# Reading a nanobody interface on a DUF86 protein

The nanobody studied here covers a mostly helical surface of a DUF86 domain-containing protein from Eubacteriales, where the first and last helices of the sequence lie beside a short C-terminal tail.

Target sequence: MNEDRLLAVIADMSESIEQLKQCRIILESKEEDETSIFITYGLKQLFVESFITVEDFTSIMLKELKRFKIGIDMRQGLSILLENHIIDERQNDFLNAARLLRNRISHRYKEPSREELMAFVKNQEDSFDEILTVMKRQLIK

Starting nanobody (VHH): QLQLVESGGGLVQAGGSMRLSCAASRNSNIFIGGWHRQAPGKQRELVAKILGTTTDYADSVKGRFTISRDNTKNTVYLQMNSLKVEDTAVYYCAAYSEDDNRLYWGQGTQVTVSS

Co-folded model of the target and the binder:
């Protein structure tokens, strides 16, 4: 396994989680004004970037498992991680929910409202932290 | 820089017990600790790993070895019981520090199990 790539992914994920939490707190605590639309775009971008980091992690793990294929989609990638006990069923459900939400943002199709995205980030804070722990668990192999 | 210092190795008869210690040189948030070993002419292999309260062991040592961690002492331990000649190797500790986002390795300690 390439430890340097995994350490970079861990650092990126840790930063993304912190930024997501801070952005949500700002939007929750602030009366809506003319700056709120920019902060909302920031929240959307941060969410997409956090999931790109999950995709990078998944790619590293699929290569480690010798299951990487050009064109494998993220649902298939997550299924392989579940099959190999890298993630559990609850984590797989969370990541698939996040995948679908990321797709709505990226394809600009039925985009989540500010409230829906903020609720997801808030309600799933522990789930984000658990995924970071999953990534760290792959160290010292 | 964080340094890991192994201690506790040496010579032991088969069936005996030995405890290895791995102390970090300064206070650090050691999140993951582990032990690898390398016998002469063989590749280094994972022996045991601890992350939080979760432990993982190589099949060859399950039931005989126990990994533990004392964060107040920044130390990871490997209790080795029912030692076999095939456990003879240089044992390396490893630790992941969350503060640094880095893996650290010790210099190794020799464990020799005589028949």
């Amino acid at each position: 396994m390439n430890e340097d790539r995994l350490l970079a992914v861990i650092a990126d994920m840790s930063e993304s989680i912190e930024q997501l939490k801070q952005c949500r707190i700002i939007l929750e605590s602030k009366e809506e004004d003319e700056t709120s639309i920019f902060i909302t775009y920031g929240l959307k971008q941060l969410f997409v970037e956090s999931f790109i980091t999950v995709e990078d992690f998944t790619s590293i793990m699929l290569k480690e498992l010798k299951r990487f294929k050009i064109g494998i989609d993220m649902r298939q990638g997550l299924s392989i991680l579940l099959e190999n006990h890298i993630i559990d069923e609850r984590q797989n459900d969370f990541l698939n929910a996040a995948r679908l939400l990321r797709n709505r943002i990226s394809h600009r199709y039925k985009e989540p409202s500010r409230e829906e995205l903020m609720a997801f980030v808030k309600n799933q804070e522990d789930s984000f932290d658990e995924i970071l722990t999953v990534m760290k668990r792959q160290l010292i192999k | 820089q964080l340094q890991l210092v192994e201690s506790g190795g040496g010579l032991v008869q088969a069936g005996g017990s030995m405890r290895l210690s791995c102390a970090a040189s300064r206070n650090s948030n050691i999140f993951i600790g582990g032990w690898h070993r390398q016998a002469p002419g063989k590749q280094r292999e994972l022996v045991a790993k601890i992350l939080g309260t979760t432990t993982d062991y190589a099949d060859s040592v399950k039931g005989r070895f126990t990994i533990s961690r004392d964060n107040t002492k920044n130390t990871v331990y490997l209790q080795m019981n029912s030692l076999k000649v095939e456990d003879t190797a240089v044992y390396y500790c490893a630790a992941y520090s969350e503060d640094d986002n880095r893996l650290y390795w010790g210099q190794g300690t020799q464990v020799t199990v005589s028949s």

None of these binders has been made or tested, so every structure and binding effect is a computed prediction.

Each step mutates the baseline, meaning the best design so far. Residues belong to the binder unless marked as the target's, and numbering is sequential along each chain, with no antibody scheme.

## 1. A95H/Y96S/N101R

Is A95H/Y96S/N101R likely to hurt the interaction with the target?

Yes, it is predicted to hurt badly. In the baseline's CDR3, A95 grazes target I140, Y96 lies against target L7, K136 and L139, and N101 hydrogen-bonds to the backbone of target L7. The variant cannot be placed reliably. Losing the large ring at 96 is a plausible cause, though the three mutations are not separated.

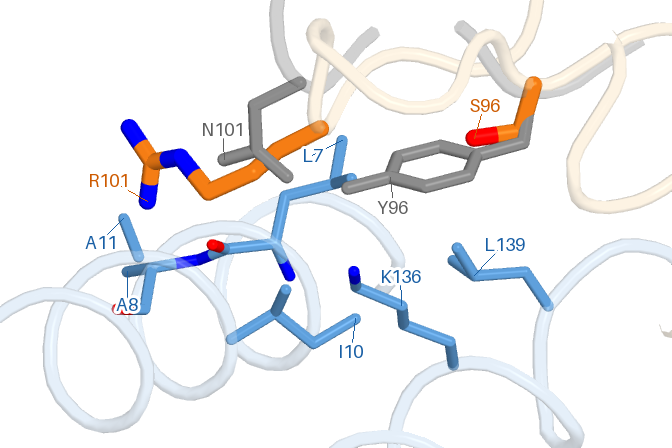
N101R and Y96S overlaid on the baseline pose, with old side chains gray, new ones orange and target residues, including L7, K136 and L139, blue. In every panel, a dashed line is a polar contact in that particular model; the text follows the consensus of the predictions, so the two can differ.

## 2. L51M/A95P

Should L51M/A95P be considered a downgrade from the baseline?

Yes, a steep predicted downgrade. L51 in CDR2 rests against target R137, and A95 only brushes target I140. With methionine and proline there, no dependable binding mode emerges. Proline may distort the backbone at the base of CDR3, but methionine could also contribute.

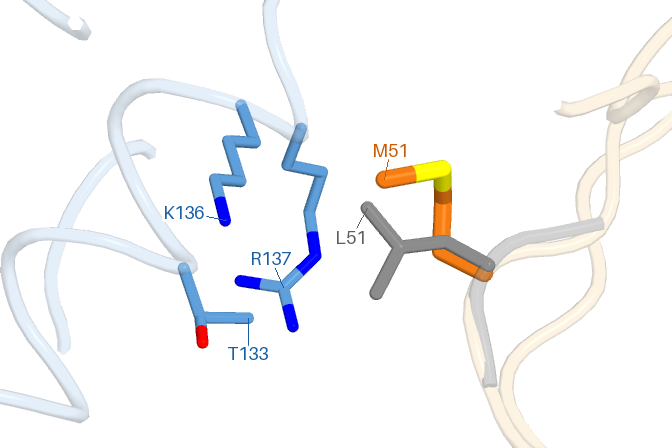
L51M overlaid on the baseline pose beside target T133, K136 and R137.

## 3. K49E/A95Y

Is K49E/A95Y a gain, a loss or neutral for binding?

Neutral, by prediction, so the baseline stays. K49 in CDR2 hydrogen-bonds to the backbone of target R137, L139 and I140, whereas E49 forms a salt bridge with target R137. Y95, like alanine, hardly reaches target I140.

D56 also gains a salt bridge to target R137, and H36 shifts its hydrogen bond from the backbone of target K141 to that of I140. F31 loses target K136, and I32 loses target L139. The gains and losses appear to cancel.

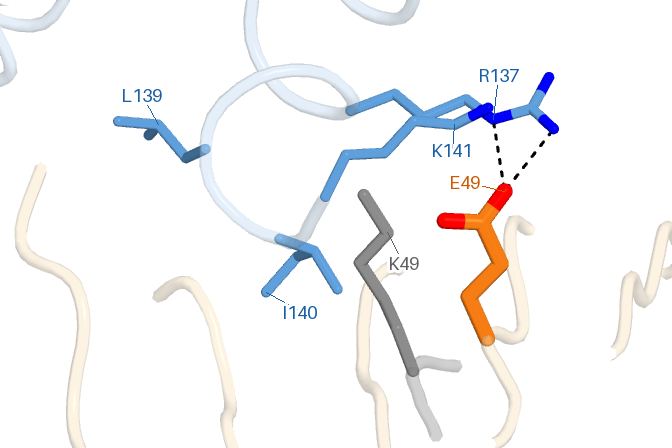
K49E beside target R137, L139, I140 and K141.

## 4. N101M

Would N101M be expected to weaken the interaction?

Yes, it is predicted to weaken it. Methionine's side chain cannot reproduce an amide's hydrogen bond to the backbone of target L7. That may explain the decline, although the variant's placement is too uncertain to show new contacts.

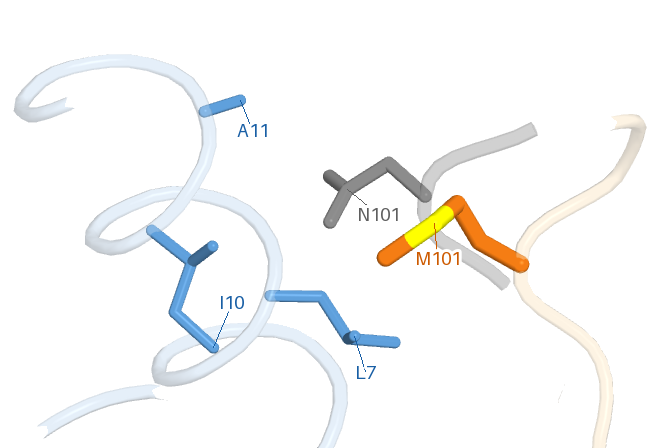
N101M near target L7, I10 and A11.

## 5. I32Y/L51K/Y96G

Does I32Y/L51K/Y96G count as a downgrade?

Yes, a large computed downgrade. I32 in CDR1 sits against target K136, L139 and I140 in the baseline, while the variant finds no convincing fit. Tyrosine adds bulk at 32, lysine brings positive charge near target R137, and glycine removes the ring at 96. Any of these could be costly.

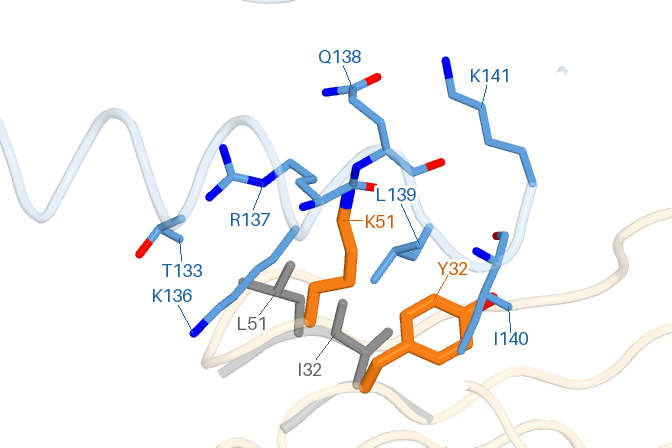
L51K and I32Y overlaid on the baseline pose near target K136, R137, L139 and I140.

## 6. Y96F/N101S/L103F

Which describes Y96F/N101S/L103F: gain, loss or neutral?

A large predicted loss. Y96 gives up its hydroxyl, the hydrogen-bonding N101 is shortened, and L103, which contacts target E3 and I140, becomes aromatic. Each mutation looks conservative, yet together they leave no trustworthy model of the complex.

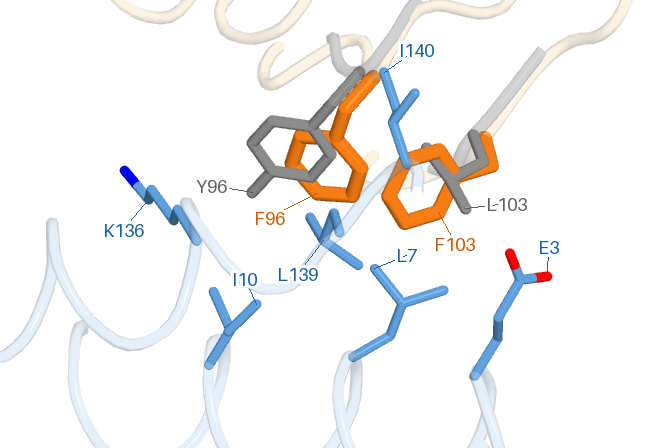
Y96F and L103F overlaid on the baseline pose near target E3, L7, L139 and I140.

## 7. K49Q/L103T

Is K49Q/L103T likely to harm binding?

Yes, severely, according to the prediction. K49 and L103 both touch target I140, and their replacements cannot be located with confidence. Since step 3 tolerates losing K49, suspicion falls on the smaller, more polar threonine, though glutamine need not behave like glutamate.

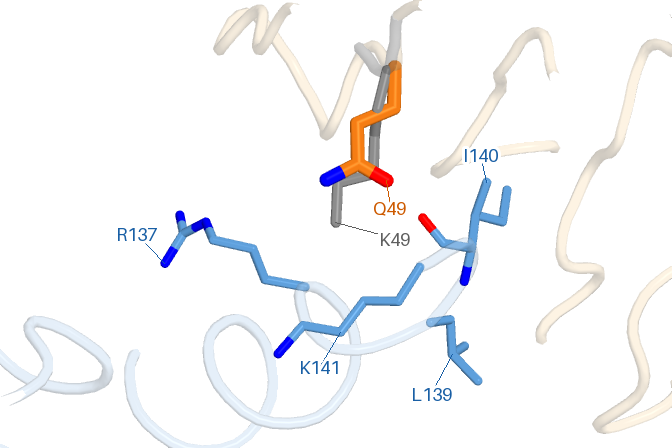
K49Q overlaid on the baseline pose beside target R137, L139, I140 and K141.

## 8. N101F

Is N101F a downgrade from the baseline?

Yes, a predicted downgrade. F101 reaches target A11 and S14 but gives up the hydrogen bond to the backbone of target L7. Elsewhere, L103 picks up target L7, and E98 loses its packing against target K136. Together with step 4, this suggests that hydrophobic bulk does not make up for asparagine's polar contact.

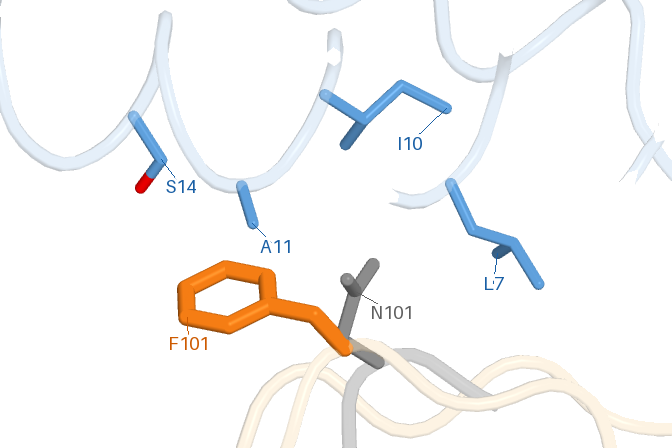
N101F beside target L7, I10, A11 and S14.

## 9. G34I/Y96V/L103Y

Does G34I/Y96V/L103Y rate as a gain, a loss or neutral?

A heavy computed loss. G34 lies just within reach of target I140, which L103 also contacts, so enlarging both may crowd it. Valine also offers less reach than Y96. With no reliable structure for the variant, these remain possibilities.

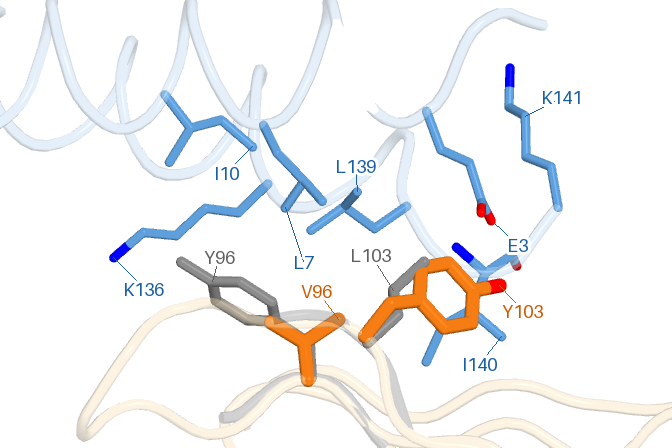
L103Y and Y96V overlaid on the baseline pose near target E3, L7, K136 and I140.

## 10. I32Q

Is I32Q likely to hurt the interaction?

No, it is predicted to help greatly, and it becomes the baseline. I32 contacts target K136, L139 and I140, whereas Q32 lies against target R137 and I140. Framework L46 now meets target K141, while K49 loses its hydrogen bonds to the backbone of target R137 and L139. A flexible, polar side chain may suit this charged patch, but the contacts do not explain the size of the gain.

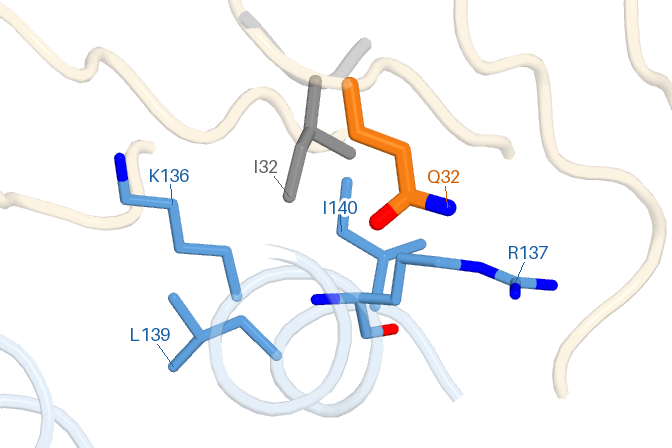
I32Q beside target K136, R137, L139 and I140.

## 11. F31Y/A94W/R102M

Should F31Y/A94W/R102M be regarded as a downgrade?

Yes, a major one by prediction. F31 rests against target T133 and K136, while A94 and R102 only skim target I140 and L7, respectively. The variant has no well-defined placement. Tryptophan may be too large for alanine's space, though its effect is not isolated.

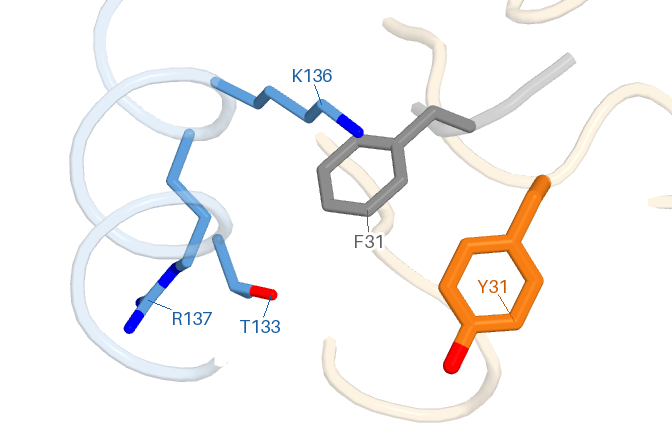
F31Y overlaid on the baseline pose beside target T133, K136 and R137.

## 12. G33M/L51F

For binding, is G33M/L51F a gain, a loss or neutral?

A predicted gain, and both mutations join the baseline. F51 keeps leucine's contact with target R137 and extends to target T133, while M33, like glycine, scarcely meets target I140. Target R137 also gains packing from F31, a hydrogen bond to its backbone from K49 and a salt bridge from D56. Fuller engagement of this arginine may explain the pair's benefit.

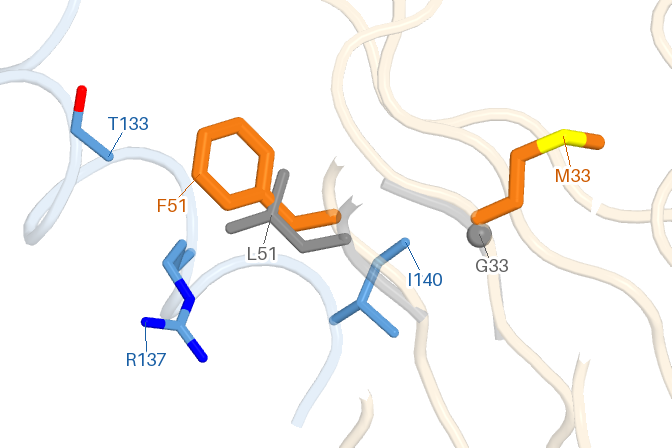
L51F and G33M near target T133, R137 and I140.

## 13. Y96F

Would Y96F be likely to weaken binding?

Yes, predicted binding falls sharply. F96 still contacts target K136 and L139 but no longer reaches target L7, and E98 loses its packing against target K136. Only a hydroxyl is removed, so that group appears important, perhaps for seating CDR3, although no hydrogen bond from it to the target is seen.

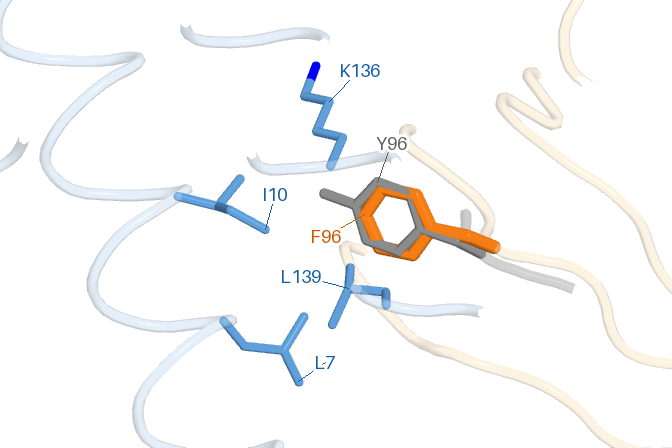
Y96F beside target L7, I10, K136 and L139.

## 14. F31I/Q32Y/M33L

Does F31I/Q32Y/M33L amount to a downgrade?

Yes, a large predicted downgrade. In the baseline, F31 covers target T133, K136 and R137, while Q32 and, faintly, M33 touch target I140. The variant docks differently: I31 and L33 make no consistent contact, and Y32 lies against target E3, L7 and L139, hydrogen-bonding to that glutamate. These new contacts seem a poor substitute for the earlier CDR1 arrangement.

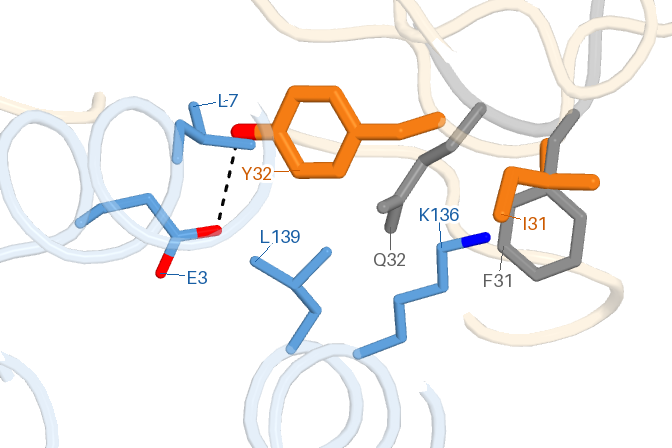
Q32Y and F31I, with the baseline binder overlaid on the new pose, near target E3, L7, K136 and L139.

## 15. M33S/F51E/R102V

Is M33S/F51E/R102V a gain, a loss or neutral?

A predicted gain, and it becomes the baseline. E51 gives up phenylalanine's contact with target T133 but stays against target R137 and forms a salt bridge with it. S33 and V102 remain marginal contacts of target I140 and L7, respectively.

Q32 loses target I140, and target R137 loses its hydrogen bond from K49 and salt bridge from D56. The new charge pair may outweigh these losses, and removing R102 may also help near a basic surface, but no single mutation can be credited.

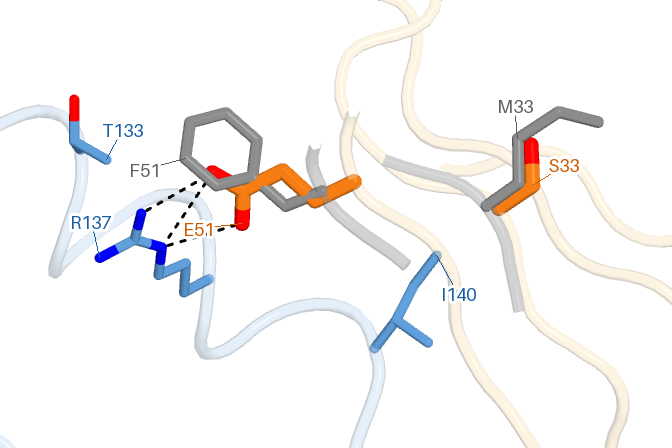
F51E and M33S near target T133, R137 and I140.

## What this target wants from a binder

The best design overall carries I32Q/G33S/L51E/R102V. Its predicted binding is far better than the start's, and its interface is modelled with confidence.

Final sequence: QLQLVESGGGLVQAGGSMRLSCAASRNSNIFQSGWHRQAPGKQRELVAKIEGTTTDYADSVKGRFTISRDNTKNTVYLQMNSLKVEDTAVYYCAAYSEDDNVLYWGQGTQVTVSS

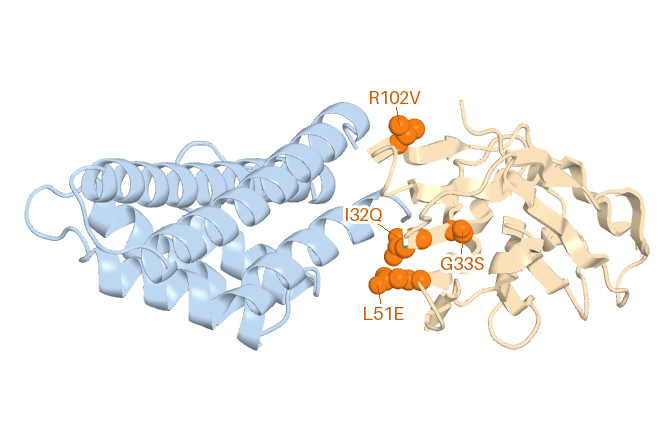
The final complex, with the target pale blue, the binder pale orange and side chains that differ from the start shown as orange spheres.

In CDR3, the predictions favor tyrosine at 96, spanning target L7, K136 and L139, and asparagine at 101, hydrogen-bonded to the backbone of target L7. In CDR1, they favor glutamine over isoleucine at 32. These are the firmest preferences, because single mutations support them.

Around the target's basic residues, the favored design combines a ring with acidic partners: F31 lies across target T133, K136 and R137, E98 pairs with target K136, and E51 pairs with target R137. Phenylalanine at 51 also appears in an improved variant, so charge is not the only option there. At the tail, hydrophobic L103 and L46 meet target I140 and K141, respectively, and K49 hydrogen-bonds to the backbone of target I140, though it seems replaceable.

The predictions argue against phenylalanine at 96 and large hydrophobic residues at 101. More tentatively, because the mutations come in groups, they disfavor small residues at 96, tyrosine at 32, bulk at 34 or 94, lysine at 51, proline at 95, and replacing F31 or L103.